The target was pentatricopeptide repeat-containing protein At5g10690-like isoform X2 from Lolium perenne, possibly a single domain of it.

Target sequence: MRRANALVAHFRQVLYEGQSVLLYNLLMKGYIKSNFPLGALTVKDEILRQGLKPDRLTYNTIIFACVKSEEIEKAFQFLKDMKEEAKRDGNPELLPDAVTYTTLLKLLKHVAGFRK

Starting antibody Fv, heavy (HC) and light (LC) chains each numbered sequentially: VH: QVQLTESGPGLVAPSQSLSITCTVSGFSLTSDSVHWVRQPPGKGLEWLVVIFADGGTNYNSALKSRLSISKDNSKSQVFLKMNSLQTDDTAMYYCARDDVMDYWGQGTTLTVSS VL: DIELTQSPATLSVTPGDSVSLSCRASQSVQIYLHWYQQKSHESPRLLIKYAMMLESGIPSRFSGSGSGTDFTLSINSVETEDFGMYFCQQDLGLRDTFGGGTKLEIK

The two are predicted to dock like this:
């Protein structure tokens, strides 16, 4: 709790100096590293409110947070959002990559092994 | 209960335009995408187009100049238009939900014949 | 666009046989490959999503395997209701594509 709050305070100060998706991605990683991955789930909405576009790292990070939180349906929903945005915009740089795949392997093994 | 139902004209002459409607229930067009897929008689499936929840679209590149998709979220309807029809556009036309296509309509037949 | 090649085009079997259907992609689709069944005069039905996930309500005699470019749909002990067409589909690329299909027919 305290280390997560201190990390958030540091990133807030950096965010006032720059308005980039990179800084929000660092904030998301901070939530995950401090064992509060659910905090990362709200950061995508803040990226959008700031007029920024999520990138591949944003999606990979939030999908990882969902997997760590056992939020399986949310993980698949963010994967769906990632692919749809790439296709809608004609942007291959937003398509799922090897990091996306590696993150989802845990999810696929979980679903295949425990769907009963 | 998720349902999709296609409706269209059945028979049209070459060079005319197709207009077909997919009516959906059990889900919202503001939450899920809808795809159109066609199947010529005795042949395989060809993906045509998707309309996403936010209204964005993505078209089969070979057909893009002839295709148009739109929707009315309040009526739960998706509209496909295709111009300059030829006899090889004769097919069953399906709508399907989402990128994995977990629900399909029953299809509507289009015959293009002089 | 990513091409999907299905083989064989036709597979003639007796109920009780076990079969494997192949789908090969022209470039990696990772795990974003799905399998559909289409019986005569019916709409396609989703069987397997993400290469290996069995869709709810699909019999356990169906299974999927593979990743990248080579994928297999397996049917353990074919039943009479399994005859029909089988299609693979990818949704990793910017545009979706389907394979040409494999017809499973009674011998």

All structures and binding outcomes here were predicted by computation, not measured.

## Round 1: LC Tyr32

LC p.Tyr32Phe removed the hydroxyl from a CDR-L1 ring that lay against target Leu79, Lys83, Pro96 and Leu104. Under this swap, predicted affinity went up, and the variant became the incumbent, the design to beat. Phenylalanine kept the same contacts, so this largely nonpolar patch probably suited a ring with no polar group to bury.

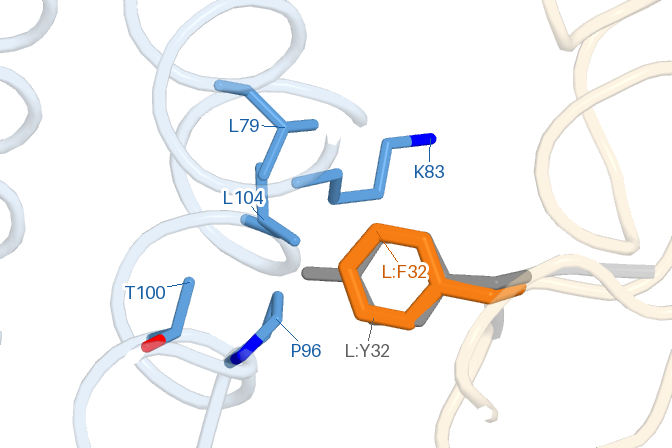
LC p.Tyr32Phe, with the old side chain in gray, the new one in orange, and target Leu79, Lys83, Pro96, Thr100 and Leu104 in blue. Here and below, any dashes link polar atoms that lie close in one sampled model; the text goes by what most predictions agree on, which may be fewer bonds.

## Round 2: LC Asp96

LC p.Asp96Glu lengthened a CDR-L3 acid that formed a salt bridge with target Lys87. The computed verdict was an equivalent binder, and the incumbent stayed. Glutamate kept the bridge, while HC Asp99 gained its own to Lys87 but came near the like-charged target Glu84. The flexible lysine apparently accommodated either acid.

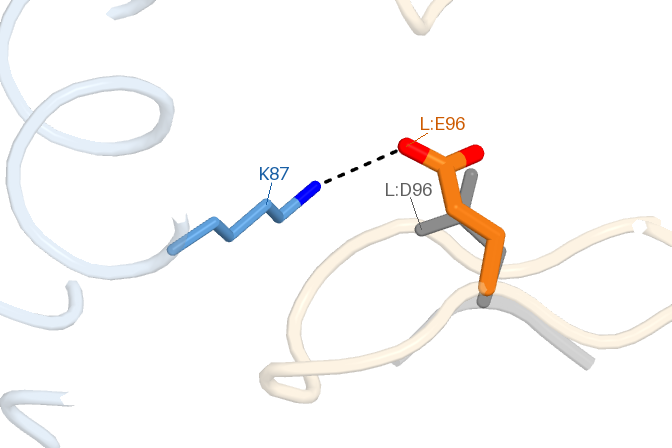
LC p.Asp96Glu beside target Lys87.

## Round 3: LC Asp96

LC p.Asp96Gln replaced the same partner of target Lys87 with a neutral amide. Against the incumbent, it likely tied on predicted binding and was not kept. Glutamine only grazed Lys87, but LC Leu94 settled against that lysine, and HC Asp99 moved its salt bridge there from target Lys83. These neighbours may have compensated for the missing charge.

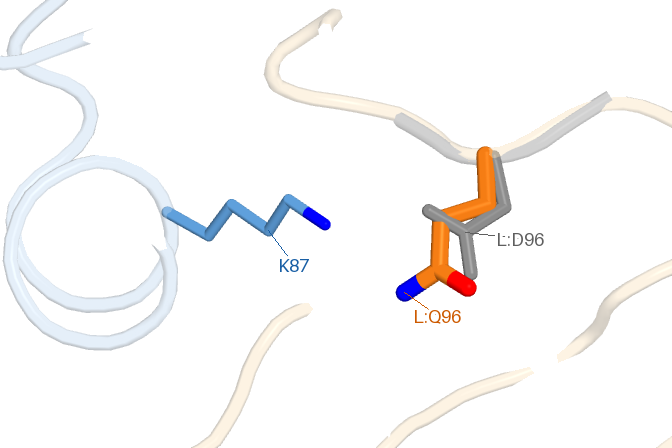
LC p.Asp96Gln beside target Lys87.

## Round 4: HC Asp54 and LC Gly93

HC p.Asp54Gly removed a CDR-H2 side chain that packed and paired charges with target Arg88, while LC p.Gly93Pro replaced a glycine at the fringe of target Lys87 and Leu95. Together they yielded a far looser binder in the model and were dropped. The complex could not be placed reliably. The missing salt bridge or a proline-stiffened CDR-L3 could each have been responsible.

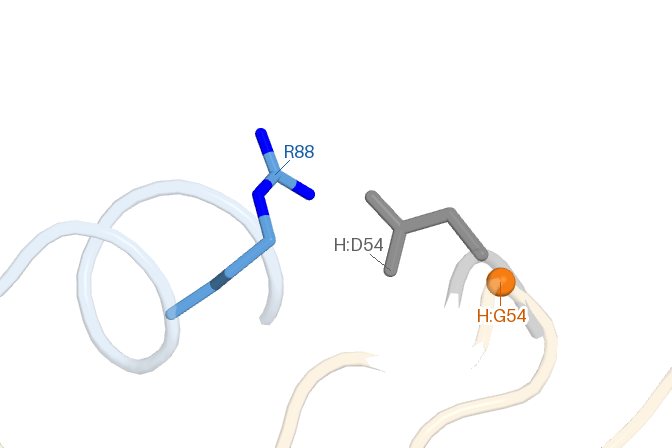
HC p.Asp54Gly beside target Arg88.

## Round 5: LC Gln30

LC p.Gln30Phe replaced a CDR-L1 amide that hydrogen-bonded to the backbone of target Pro96 and touched target Tyr101. What it produced was much tighter predicted binding, and it joined LC Phe32 in the new incumbent. The ring gave up the hydrogen bond and spread over target Asp97, Ala98 and Tyr101. LC Tyr50 also gained a hydrogen bond to target Lys83 and contact with Leu104. A broad aromatic face probably covered this surface better than a flexible amide.

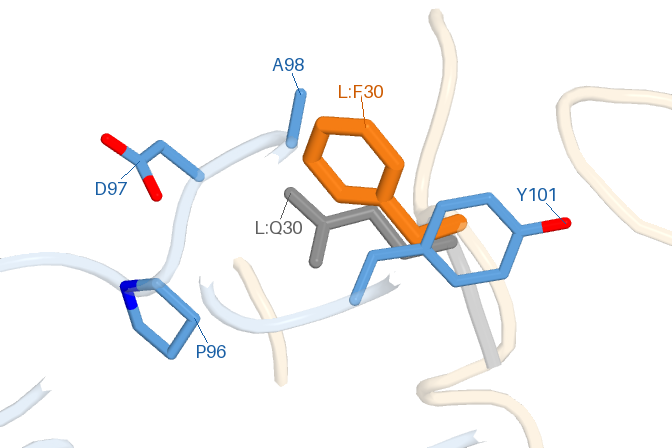
LC p.Gln30Phe with target Pro96, Asp97, Ala98 and Tyr101.

## Round 6: LC Leu54 and Leu94

LC p.Leu54Trp enlarged a residue that brushed target Arg115, and LC p.Leu94His replaced one resting on target Gly90, Pro92 and Leu95. Under the pair, modelled affinity fell steeply, so the incumbent stood. Tryptophan found no lasting contact, and histidine left the leucine's patch for target Lys87. Lost nonpolar packing on that target loop was a plausible cause, though neither swap was tested alone.

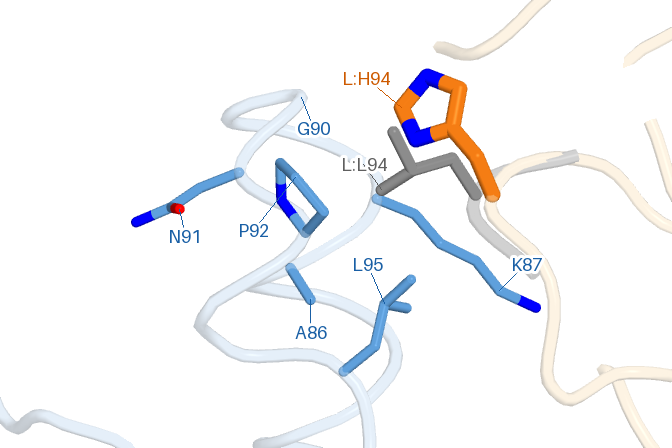
LC p.Leu94His with target Ala86, Lys87, Gly90, Asn91, Pro92 and Leu95.

## Round 7: LC Phe30 and Gly93

LC p.Phe30Leu replaced the ring covering target Asp97, Ala98 and Tyr101, and LC p.Gly93Gln added a side chain at the edge of target Lys87 and Leu95. The predicted verdict was a badly impaired binder, and both were discarded. Leucine missed Ala98, glutamine added no real contact, and LC Leu94 slipped off target Pro92. Reduced coverage at LC 30 and a disturbed CDR-L3 may both have contributed.

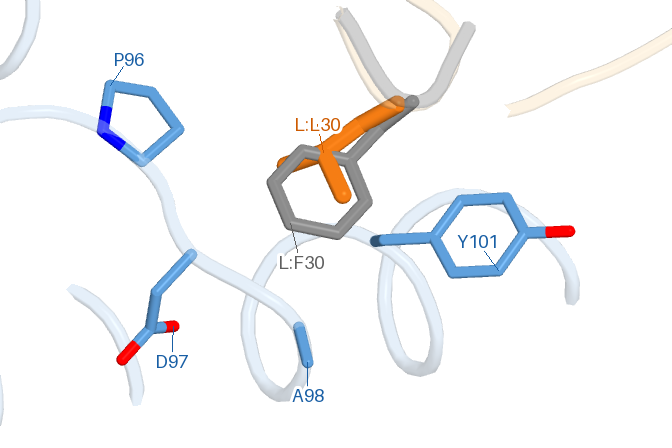
LC p.Phe30Leu with target Pro96, Asp97, Ala98 and Tyr101.

## Round 8: LC Leu54

LC p.Leu54Gln put a polar side chain at a CDR-L2 position that scarcely reached target Arg115. Against the incumbent, the prediction was a likely tie, and leucine stayed. Glutamine was just as peripheral. The hydrogen bond from LC Tyr50 to target Lys83 disappeared without evident cost, suggesting that its loss alone explained little in other rounds.

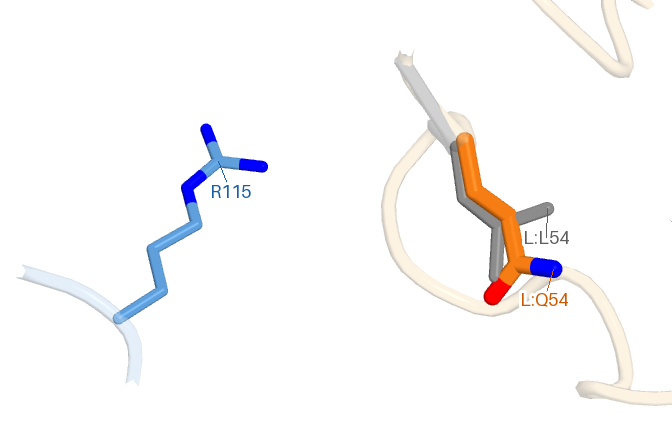
LC p.Leu54Gln beside target Arg115.

## Round 9: HC Asp54 and LC Met53

HC p.Asp54Glu extended the acid paired with target Arg88, and LC p.Met53Asp put a charge where methionine lay on target Phe76 and Val111. Applied together, they yielded a looser predicted binder and were not kept. Glutamate held Arg88 but approached the negative target Glu84. Aspartate touched target Leu108 and bridged to Arg115, abandoning the methionine's contacts. The new bridge probably could not offset the repulsion, the lost hydrophobic packing, or both.

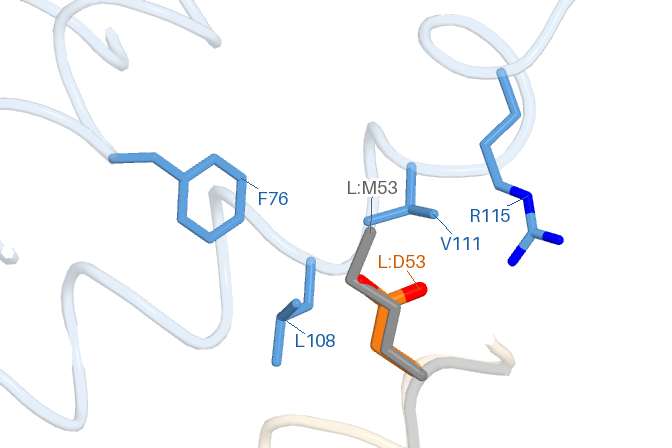
LC p.Met53Asp with target Phe76, Leu108, Val111 and Arg115.

## Round 10: HC Asn58

HC p.Asn58Trp placed a bulky ring where a small CDR-H2 amide leaned on target Lys87. It produced far weaker computed binding and was set aside. Tryptophan touched Lys87 and also target Gly90, but LC Phe32 lost target Lys83, and LC Tyr50 lost both Lys83 and Leu104. The bulk may have levered the light chain out of position.

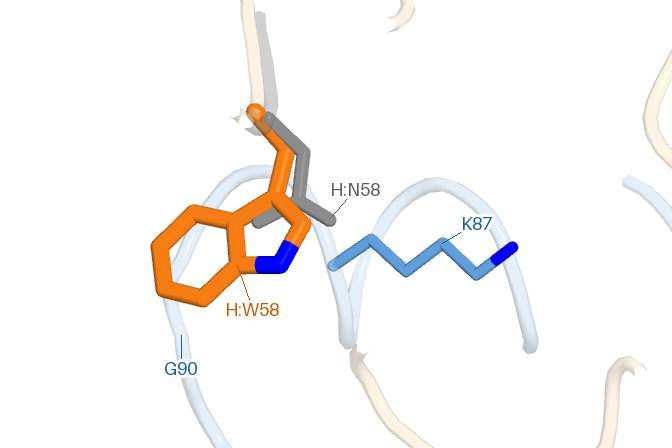
HC p.Asn58Trp with target Lys87 and Gly90.

## Round 11: HC Phe52

HC p.Phe52His changed the CDR-H2 ring that sat against target Glu84, Lys87 and Arg88. Under this swap, predicted affinity dropped sharply, and phenylalanine stayed. No dependable bound arrangement emerged. Those charged target side chains have nonpolar stems, which a smaller, more polar ring probably covered poorly.

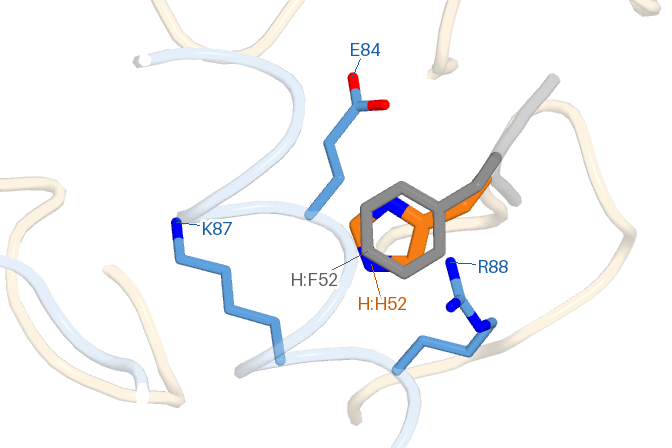
HC p.Phe52His with target Glu84, Lys87 and Arg88.

## Round 12: LC Met53 and Leu92

LC p.Met53Thr shortened the side chain on target Phe76 and Val111, and LC p.Leu92Gln replaced the leucine on target Pro96. The modelled verdict was an impaired binder, leaving the incumbent in place. Threonine made no stable contact, and glutamine traded packing for a hydrogen bond to the Pro96 backbone. HC Asp99 and LC Phe32 also let go of target Lys83. Both swaps surrendered nonpolar contact, so either could have caused the decline.

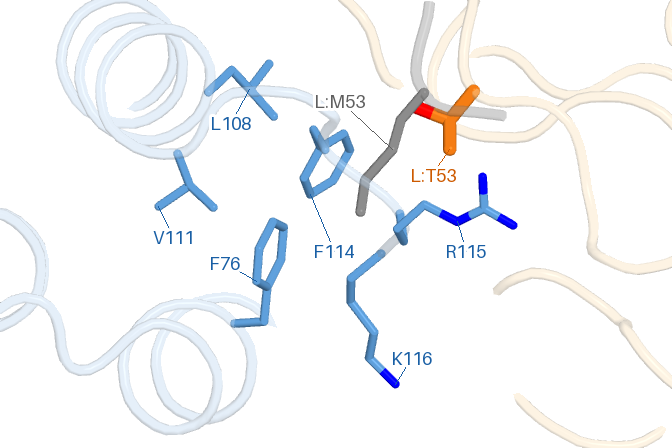
LC p.Met53Thr with target Phe76, Leu108, Val111, Phe114, Arg115 and Lys116.

## Round 13: HC Ser31 and LC Leu92

HC p.Ser31Glu added an acid where serine skimmed target Lys80, and LC p.Leu92Tyr enlarged the residue on target Pro96. Against the incumbent, the pair likely lost by a wide margin on predicted binding and was dropped. Glutamate formed no salt bridge. Tyrosine packed against target Leu95 and Pro96 and hydrogen-bonded to the latter's backbone, while LC Tyr50 lost target Lys83 and Leu104. These mixed changes did not explain so large a fall.

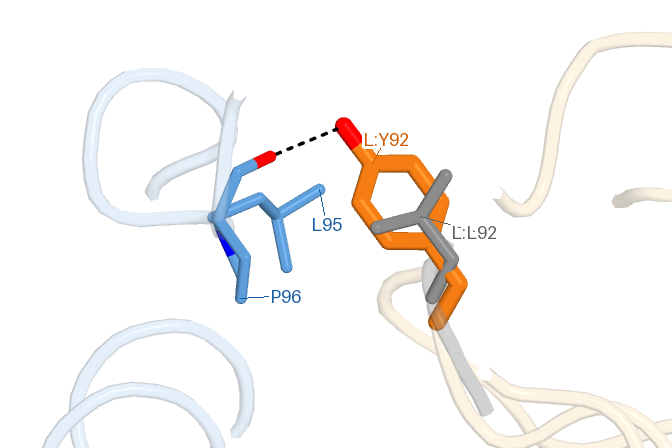
LC p.Leu92Tyr with target Leu95 and Pro96.

## Round 14: LC Asp91

LC p.Asp91Gly stripped the side chain from a CDR-L3 residue with a salt bridge to target Lys83 and a backbone hydrogen bond to target Lys87. It yielded a binder expected to be looser and was not carried forward. The backbone bond survived, but the bridge went, as did the contacts of LC Tyr50 with target Lys83 and Leu104. The acid's pairing with Lys83 therefore seemed to matter, although glycine may also have loosened the loop.

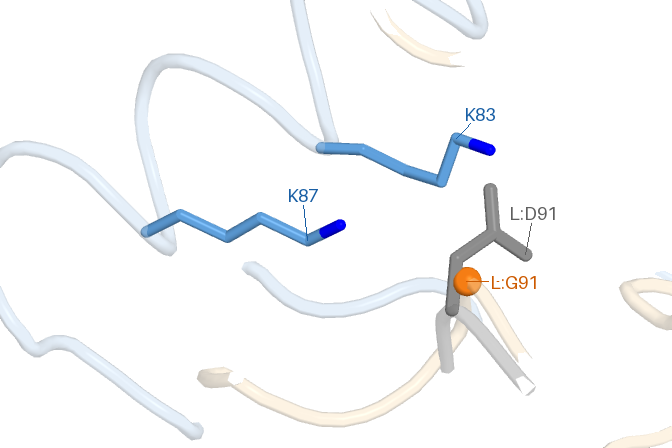
LC p.Asp91Gly with target Lys83 and Lys87.

## Round 15: LC Phe30

LC p.Phe30Glu put an acid in place of the ring on target Asp97, Ala98 and Tyr101. The result was much weaker predicted binding, and the incumbent remained. Glutamate touched Asp97 and Tyr101 but not Ala98, and LC Tyr50 again came off target Leu104. Losing the aromatic face was the likely cost, perhaps worsened by a negative charge near Asp97.

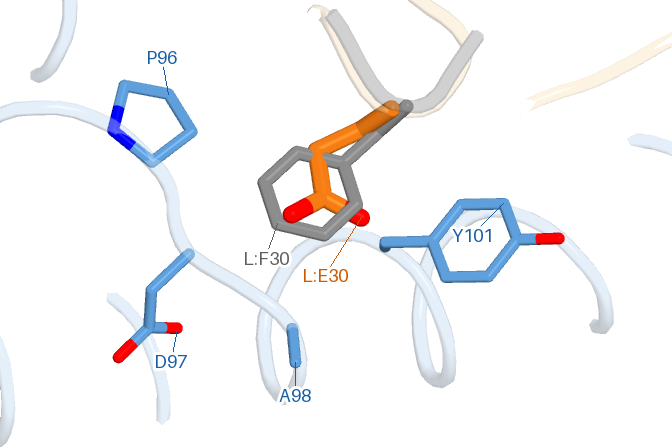
LC p.Phe30Glu with target Pro96, Asp97, Ala98 and Tyr101.

## Round 16: HC Asp98 and LC Phe30

HC p.Asp98Trp replaced a CDR-H3 acid that bridged to target Lys80 while lying near target Glu84. LC p.Phe30Arg replaced the ring on target Asp97, Ala98 and Tyr101. Under the pair, computed affinity went far down, and neither was kept. Tryptophan packed against Lys80 without the charge pairing. Arginine preserved the ring's contacts but formed no salt bridge to Asp97. The lost bridge to Lys80, the missing ring, or both could have been to blame.

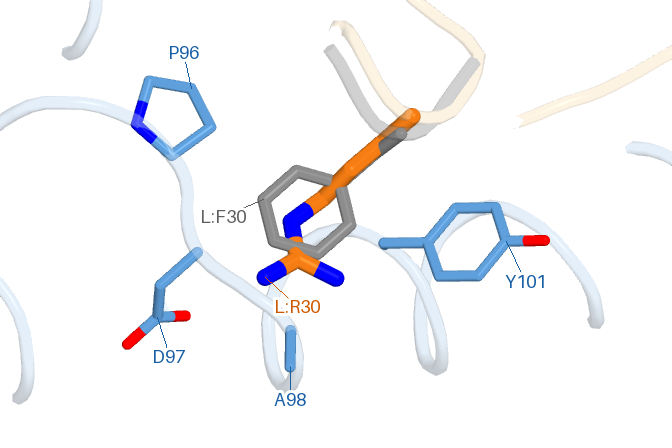
LC p.Phe30Arg with target Pro96, Asp97, Ala98 and Tyr101.

## Round 17: HC Ser31 and Met101

HC p.Ser31Gly trimmed a CDR-H1 residue just within reach of target Lys80, and HC p.Met101Ile changed a CDR-H3 residue with no persistent target contact. The predicted verdict was an improved binder, and both swaps entered the incumbent. The backbone of HC Gly31 hydrogen-bonded to Lys80, and HC Asp99 gained packing on that lysine. Isoleucine stayed clear of the target. Glycine may have allowed a closer approach, or isoleucine may have steadied CDR-H3, but their effects could not be separated.

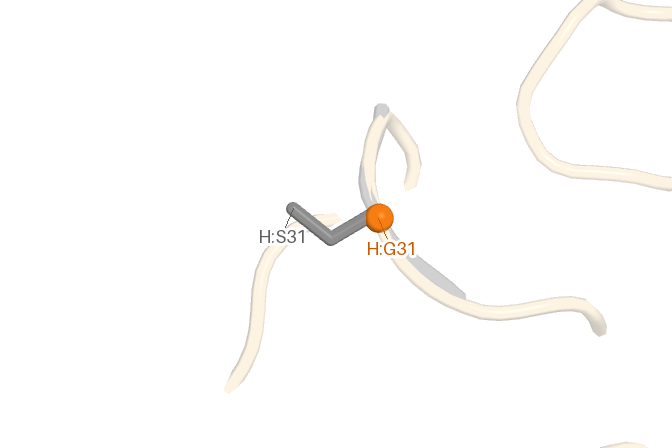
HC p.Ser31Gly, with no target residue near enough to be drawn.

## Round 18: LC Met53 and Asp91

LC p.Met53Tyr replaced the methionine now lying across target Phe76, Leu108 and Val111. LC p.Asp91Tyr replaced the residue bonded to target Lys83 and Lys87. Against the incumbent, the pair likely lost heavily on modelled binding and was discarded. LC Tyr53 retained only Val111, and LC Tyr91 packed on Lys83 without the salt bridge or the backbone bond to Lys87. HC Gly31 also lost its bond to target Lys80. Rigid rings probably fitted poorly at one or both positions.

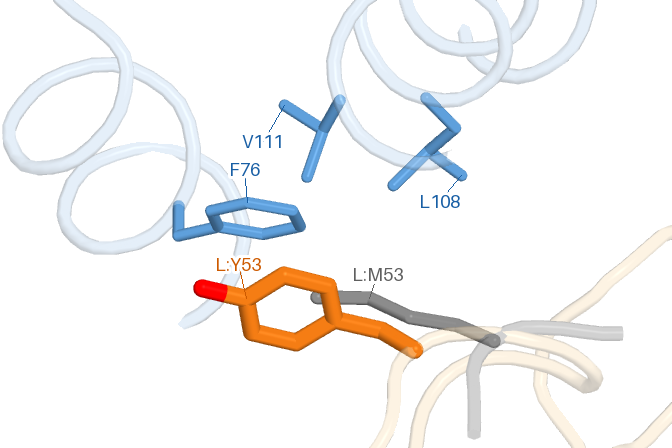
LC p.Met53Tyr with target Phe76, Leu108 and Val111.

## The resulting design

The best design was the incumbent from round 17, carrying LC p.Tyr32Phe, LC p.Gln30Phe, HC p.Ser31Gly and HC p.Met101Ile. Its interface was modelled with confidence, and it was predicted to bind far better than the starting Fv.

Final sequence: VH: QVQLTESGPGLVAPSQSLSITCTVSGFSLTGDSVHWVRQPPGKGLEWLVVIFADGGTNYNSALKSRLSISKDNSKSQVFLKMNSLQTDDTAMYYCARDDVIDYWGQGTTLTVSS VL: DIELTQSPATLSVTPGDSVSLSCRASQSVFIFLHWYQQKSHESPRLLIKYAMMLESGIPSRFSGSGSGTDFTLSINSVETEDFGMYFCQQDLGLRDTFGGGTKLEIK

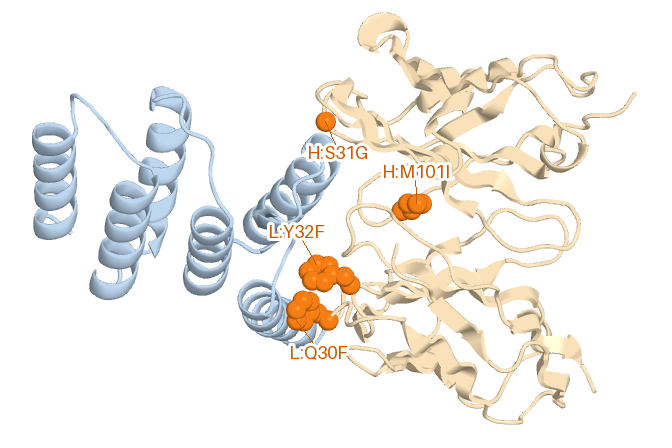
The whole final complex, with the target in pale blue, the binder in pale orange and the side chains that differ from the start as orange spheres.

## What the predictions favored

The predictions favored aromatic rings at LC 30, over target Asp97, Ala98 and Tyr101, at LC 32, against target Leu79, Lys83, Pro96 and Leu104, and at HC 52, on target Glu84, Lys87 and Arg88. Phenylalanine was the best residue tried at each. LC Tyr50, never varied, covered target Phe76, Leu79, Leu104 and Leu108. With less certainty, since the evidence came from paired swaps, nonpolar aliphatic side chains suited the flanks: LC Met53 on target Phe76, Leu108 and Val111, LC Leu92 on target Pro96, and LC Leu94 on target Gly90, Pro92 and Leu95.

The target's basic residues were met by short acids: HC Asp32 and Asp98 at Lys80, HC Asp99 and LC Asp91 at Lys83, and HC Asp54 at Arg88. Of these, only LC Asp91 was shown to matter by a lone swap. LC 96, facing target Lys87, tolerated glutamate or glutamine, and LC 54 tolerated glutamine. Glycine at HC 31 and isoleucine at HC 101 were favored as a pair.

The changes to avoid, by these predictions, were an acid at LC 30, histidine at HC 52, tryptophan at HC 58 and removal of the acid at LC 91. Paired swaps also cautioned against replacing LC Gly93, or trading nonpolar packing for a new hydrogen bond or salt bridge at LC 92 or 53.